Student: The target is a cyclophilin TM1367-like domain-containing protein, with this sequence: MVKKIKIITKATGAVEAEITWEKNPKTAEAVWRALPIEAHAATWGDEIYFPIPVKVGEENPQETVELGDLGYWPPGNSFCIFFGPTPVSRGDEIRPASPVNVFGKVVGDPRVFKKVKDGDLVRIERAE

The starting binder is a nanobody: QVQLVESGGGLVQAGGSLRLSCAASGRLFRYFTMGWFRQAPGKEREFVAAIRYNDDSTYYADSVKGRFTISRDNAKNTVYLQMNSLKPEDTAVYYCAAALGGKVGVRRASYIFYWGQGTQVTVSS

The predicted pose of the binder on its target:
């Protein structure tokens, strides 16, 4: 099951993404039910993240992710958007601070999120 | 798992000085923005100071600016808070804190992922 969302910031405009239930269905369901979400982005290398009103544990977590992945990071109850290497990445890998539940993906080029600055407002909305 | 252990709290007269230390476990210390929060009785935790992981930029609450200095020693996995010209209103439990990212994340308690147990600072008149 796949459902469309919009990730909206001043710097990027509306960016299409998808929530997918395949890898982490409990995480995907919890994030979907919590929409809409509004928060202030925090930057960490080529990742932005922000806490959300979702409390789930590790489900099927990954130590590394792919370009454009949306992940849930249990230690911070955070929605994460990955668009390149983080400070703990080795080589070209994209490595979260600790394993994340991947629950979606940015449609198109996720590197537009390099424009987002620390503190920028981020809004996540259902698109269906 | 990361653990943060504060030390250096105690009783001090107004106008005095105190130095807090926070020892961190784990090899990822230098990749974290480190900070201090404090909580007075009946109040919410409030931001005090932070030092950024990548360039050691420092940030202070207005109430402590000019009096407090944050620093870090990555070789010892330790962050410090030098507190000068202490006032009775500085009386609080001081918590070491760790965040992943920039200044917004470290200023807000909801963005802090690792907390110490706290150390009591009491400033007498």

Tutor: All structures and outcomes here are computed predictions, not measurements.

Student: Numbering each chain sequentially, the binder's Y31 in CDR1 rests against target P87 and V88 and makes a backbone hydrogen bond to W44. What is the expected affinity change for Y to D at position 31?

Tutor: A predicted decrease, so the starting design remains the incumbent, our best so far. The variant cannot be placed reliably on the target. A short, charged side chain probably suits that nonpolar patch poorly.

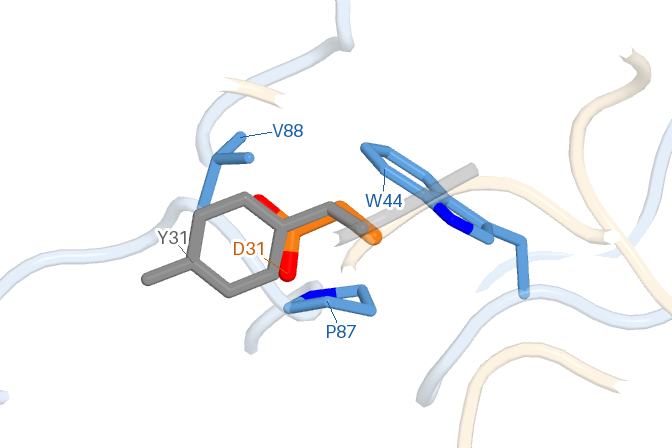
Y to D at position 31, with the old side chain gray, the new one orange, and target W44, P87 and V88 blue. Here and below, any dashes link polar atoms that lie close in one sampled model; the discussion ignores those that don't recur across predictions.

Student: Binder L28 grazes target V88 and A97, while Y53 in CDR2 lies against W44 and P87. How do L to F at position 28 and Y to W at position 53 alter recognition?

Tutor: Predicted recognition worsens, and the incumbent stays. No dependable binding arrangement emerges. The larger rings may fit badly, but neither can be blamed alone.

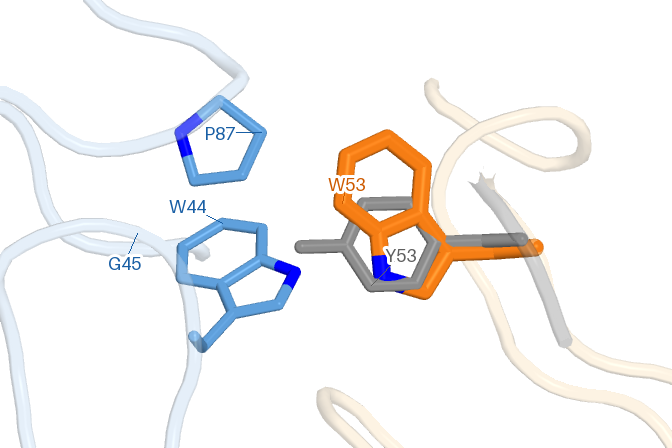
Y to W at position 53, beside target W44, G45 and P87.

Student: In CDR3, L100 nestles among target W44, Y49, W73 and A97. Does L to A at position 100 sacrifice predicted binding strength?

Tutor: No, modelled strength is about preserved, though the incumbent keeps leucine. Alanine reaches only W44 and Y49, and binder R108 leaves target H40. The contacts don't explain why these losses cost so little.

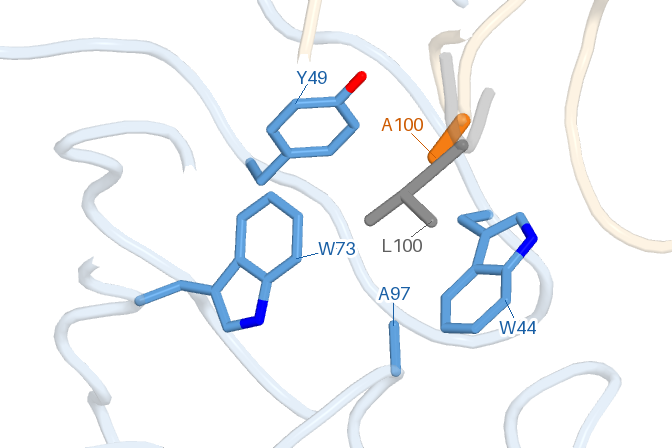
L to A at position 100, among target W44, Y49, W73 and A97.

Student: T33 in CDR1 has no lasting target contact, and F113 in CDR3 leans on target W73. What affinity change is expected from T to N at position 33 with F to P at position 113?

Tutor: A predicted increase, and both substitutions enter the incumbent. N33 still has no steady partner. P113 keeps W73 and adds target P75, which binder Y114 now meets too. Binder Y31 loses its W44 bond and P87 contact, and Y53 leaves W44. Proline may shape the loop against W73 and P75, though its contribution isn't isolated.

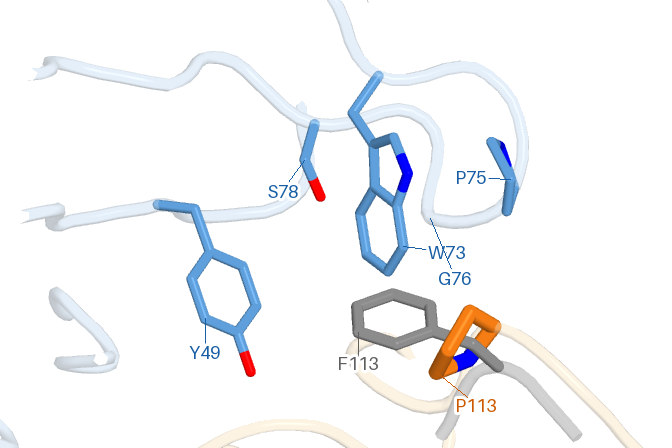
F to P at position 113, near target Y49, W73 and P75.

Student: In CDR3, S110 brushes target P51 and G76. Y111 hydrogen-bonds to the target's H40 backbone and covers A42, F50 and P51. How do S to T at position 110 and Y to F at position 111 alter recognition?

Tutor: Computed recognition worsens, so neither is kept. T110 skims only P51, and F111 holds A42 and P51 but loses H40 and F50. The missing hydroxyl may outweigh contacts gained elsewhere, including a backbone hydrogen bond from binder L100 to target Y49.

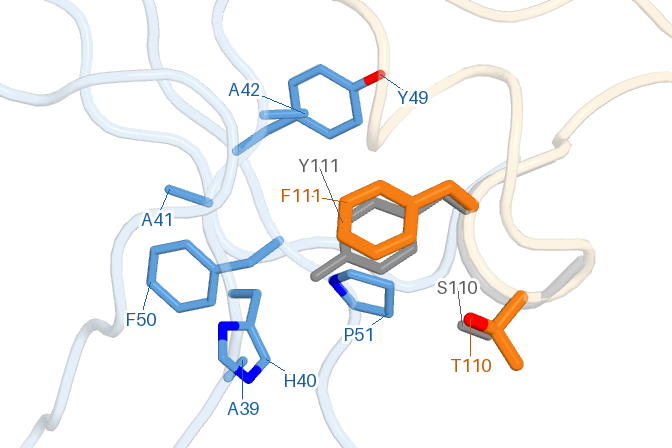
S to T at position 110 and Y to F at position 111, near target H40, A42, F50 and P51.

Student: Binder Y31 now rests on target V88, and L100 on W44, Y49, W73 and A97. Do Y to F at position 31 and L to V at position 100 sacrifice predicted strength?

Tutor: Yes, modelled strength falls sharply, and both are dropped. F31 adds P87, while V100 loses A97 but gains the backbone bond to Y49. Binder R27 also approaches target R90, positive against positive. That repulsion might contribute, but the contacts don't clearly explain so large a loss.

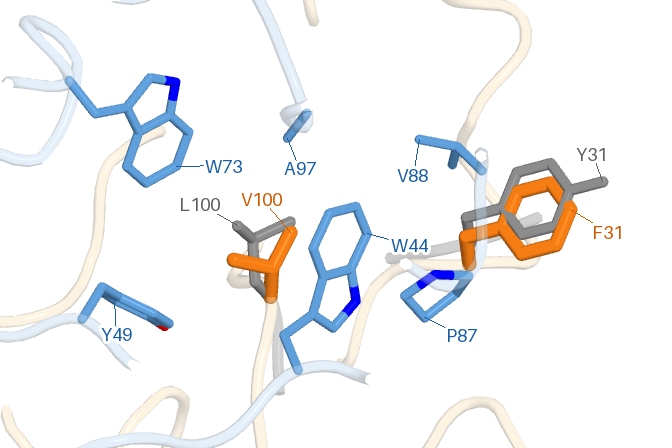
Y to F at position 31 and L to V at position 100, with target W44, Y49, W73, P87, V88 and A97.

Student: What is the expected affinity change for Y to N at position 111, replacing the side chain that meets target H40, A42, F50 and P51?

Tutor: A predicted decrease, so tyrosine stays. Asparagine keeps only P51. Although polar, it is probably too short to reach the H40 backbone, and it has no ring to cover the patch.

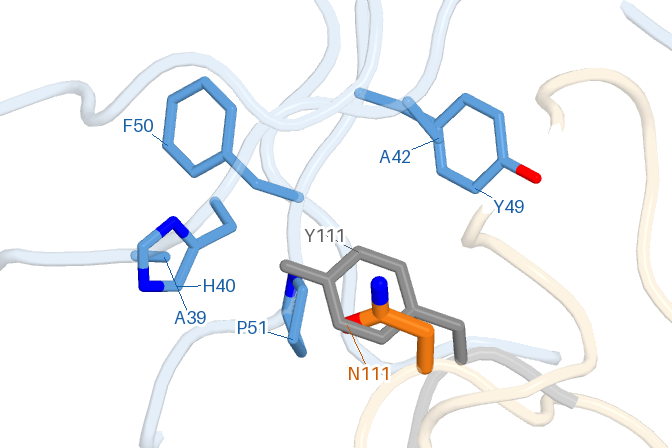
Y to N at position 111, beside target H40, A42, F50 and P51.

Student: How does recognition change with S to W at position 110, at the edge of target P51 and G76, plus Y to H at position 111, over that same patch?

Tutor: Predicted recognition becomes far worse, and the incumbent stands. There is no trustworthy placement to inspect. Tryptophan may crowd the edge, or histidine may lack tyrosine's reach.

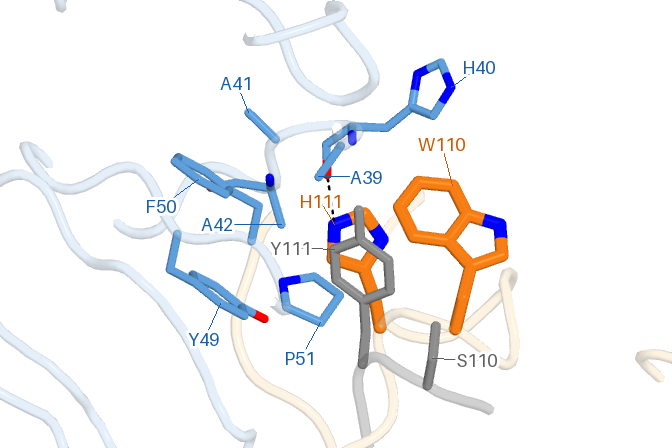
S to W at position 110 and Y to H at position 111, near target H40, A42, F50 and P51.

Student: G105 in CDR3 lightly touches target A42 and Y49. Does G to A at position 105 sacrifice predicted strength?

Tutor: No, computed strength is roughly preserved, and the incumbent keeps glycine. Alanine makes the same light contacts, and a few others appear, including binder V104 against target A42. A methyl group seems tolerated without adding much.

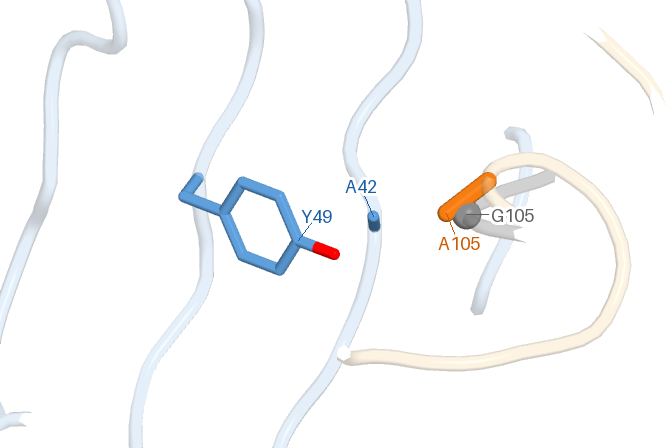
G to A at position 105, beside target A42 and Y49.

Student: R108 in CDR3 lies against target H40, whose backbone bonds to binder Y111. What affinity change is expected from R to K at position 108 with Y to F at position 111?

Tutor: A large predicted decrease, so neither is adopted. The binding geometry becomes uncertain. Changing both residues may loosen the hold on H40 from two sides.

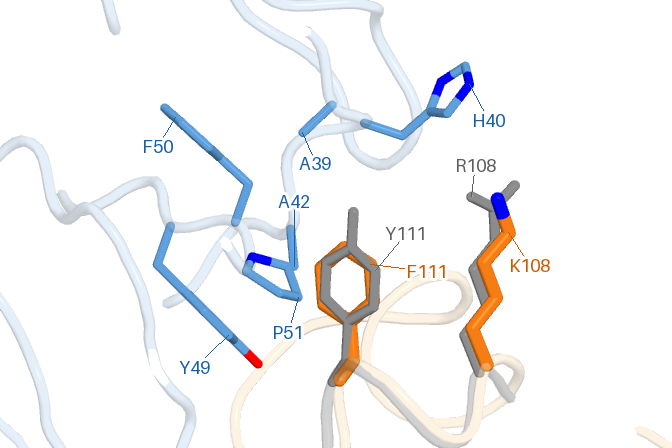
R to K at position 108 and Y to F at position 111, near target H40, A42 and P51.

Student: How does L to Q at position 100 alter recognition, given leucine's contacts with target W44, Y49, W73 and A97?

Tutor: Modelled recognition worsens, and leucine stays. Glutamine retains the two tryptophans but loses Y49 and A97. Since alanine also sheds contacts with little penalty, the likelier problem is a polar amide in nonpolar surroundings.

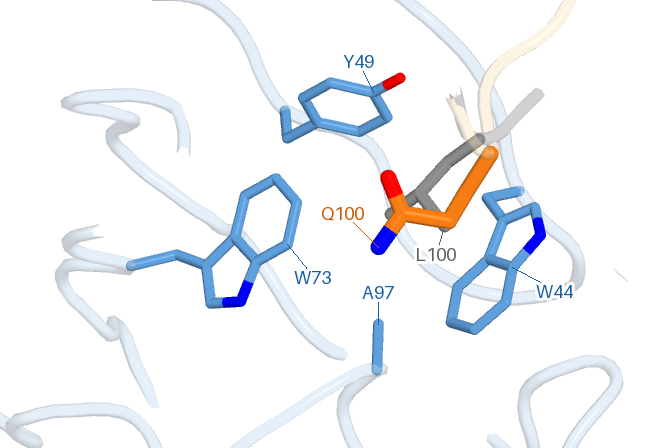
L to Q at position 100, among target W44, Y49, W73 and A97.

Student: In that same aromatic pocket, does L to I at position 100 sacrifice predicted strength?

Tutor: No, predicted strength improves, and I100 joins the incumbent. It keeps all of leucine's partners and adds the backbone hydrogen bond to target Y49. That bond also appears in losing variants, so it is hardly the whole explanation. Isoleucine's branching may steady the loop while, unlike valine, it still reaches A97.

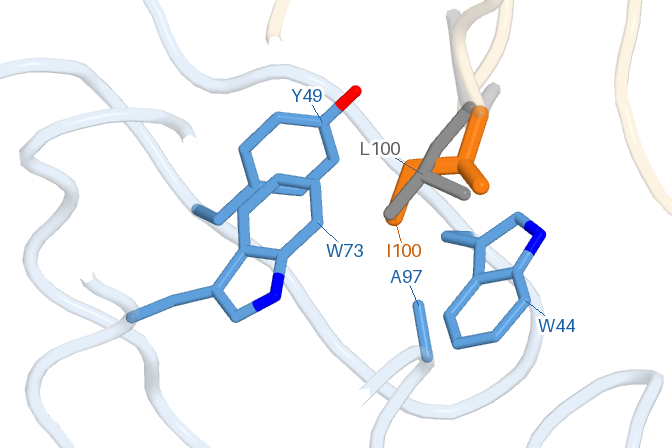
L to I at position 100, among target W44, Y49, W73 and A97.

Student: V104 in CDR3 contacts target A42 and D118, with a backbone hydrogen bond to D118. Binder P113 sits against W73 and P75. What is the expected affinity change for V to G at position 104 with P to N at position 113?

Tutor: A steep predicted decrease, and the incumbent is unchanged. No convincing complex emerges. Both substitutions remove nonpolar surface and probably loosen the loop, but their effects can't be separated.

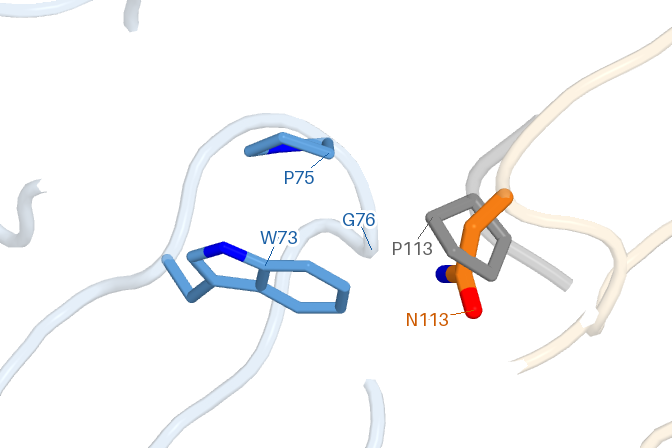
P to N at position 113, beside target W73, P75 and G76.

Student: G101 in CDR3 skims target T43, W44 and Y49, as S110 does P51 and G76. How do G to Q at position 101 and S to T at position 110 alter recognition?

Tutor: Predicted recognition worsens greatly, so both are discarded. The variant's placement is unresolved. Position 101 may need glycine's small size or backbone freedom, although T110 appears in another losing variant and could contribute.

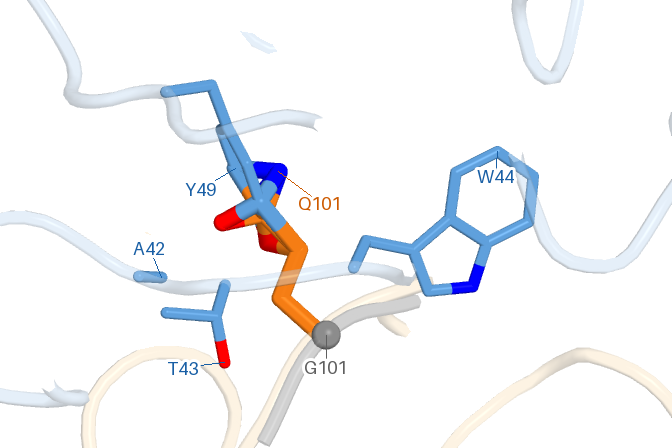
G to Q at position 101, near target A42, T43, W44 and Y49.

Student: G102 in CDR3 pairs with target T43 through a hydrogen bond between their backbones. Does G to K at position 102 sacrifice predicted strength?

Tutor: Yes, a great deal of modelled strength is lost, and glycine stays. The variant has no reliable placement, even though the nearby acidic D118 on the target might attract lysine. Perhaps the long side chain disrupts the backbone pairing.

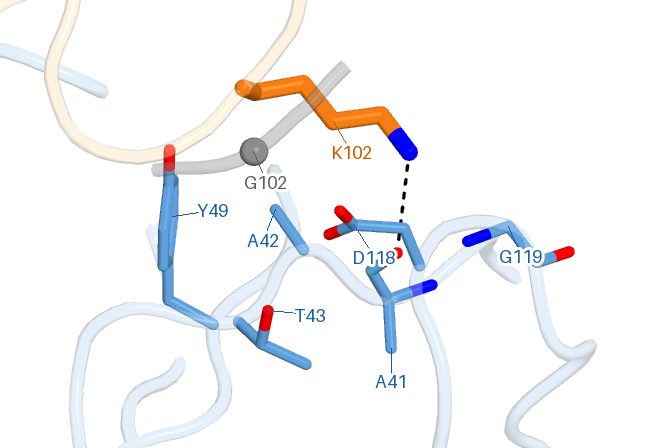
G to K at position 102, near target A42, T43 and D118.

Student: Binder G102 bonds to target T43, and V104 meets A42 and D118. What affinity change is expected from G to D at position 102 with V to M at position 104?

Tutor: A large predicted increase, making this variant the incumbent. D102 keeps the backbone pairing and adds another hydrogen bond to T43. M104 retains valine's contacts and extends to target H40 and G119, while binder R108 leaves H40. The extra bond and broader packing plausibly outweigh repulsion between D102 and target D118, but neither substitution earns the credit alone.

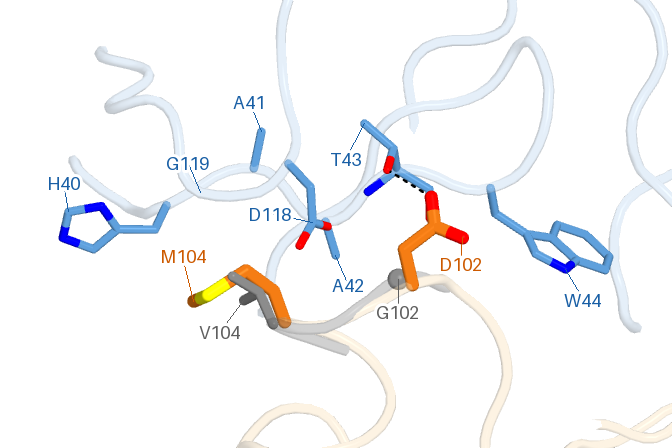
G to D at position 102 and V to M at position 104, with target H40, A42, T43, D118 and G119.

Student: Which design is best overall?

Tutor: The one carrying N33, I100, D102, M104 and P113. It has a confidently modelled interface and is predicted to bind far better than the start: QVQLVESGGGLVQAGGSLRLSCAASGRLFRYFNMGWFRQAPGKEREFVAAIRYNDDSTYYADSVKGRFTISRDNAKNTVYLQMNSLKPEDTAVYYCAAAIGDKMGVRRASYIPYWGQGTQVTVSS

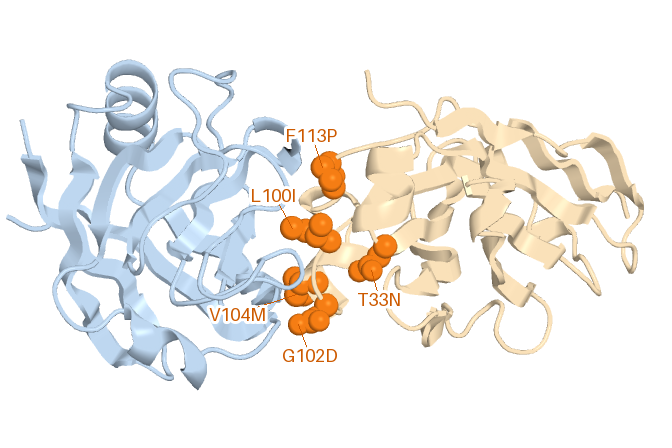
The final complex, with the target pale blue, the binder pale orange, and side chains that differ from the start as orange spheres.

Student: What does this target want from a binder?

Tutor: The predictions favor an interface carried by CDR3, supported by binder Y31 against target V88. Position 100 suits a nonpolar side chain, with isoleucine the best tried among target W44, Y49, W73 and A97. Aspartate at 102 and methionine at 104 are favored together, one hydrogen-bonding to T43 and the other spreading over H40, A42, D118 and G119, while binder residues 103 and 104 make backbone bonds to D118. Position 111 favors tyrosine, with its ring on A42, F50 and P51 and its hydroxyl reaching the H40 backbone. Proline at 113, introduced with N33, meets W73 and shares P75 with binder Y114.

The predictions discourage aspartate at 31, glutamine at 100, lysine at 102 and replacing Y111. Less certainly, because those substitutions come in pairs, they also argue against larger rings at 28 and 53, enlarging G101 or S110, and stripping nonpolar surface from 104 and 113.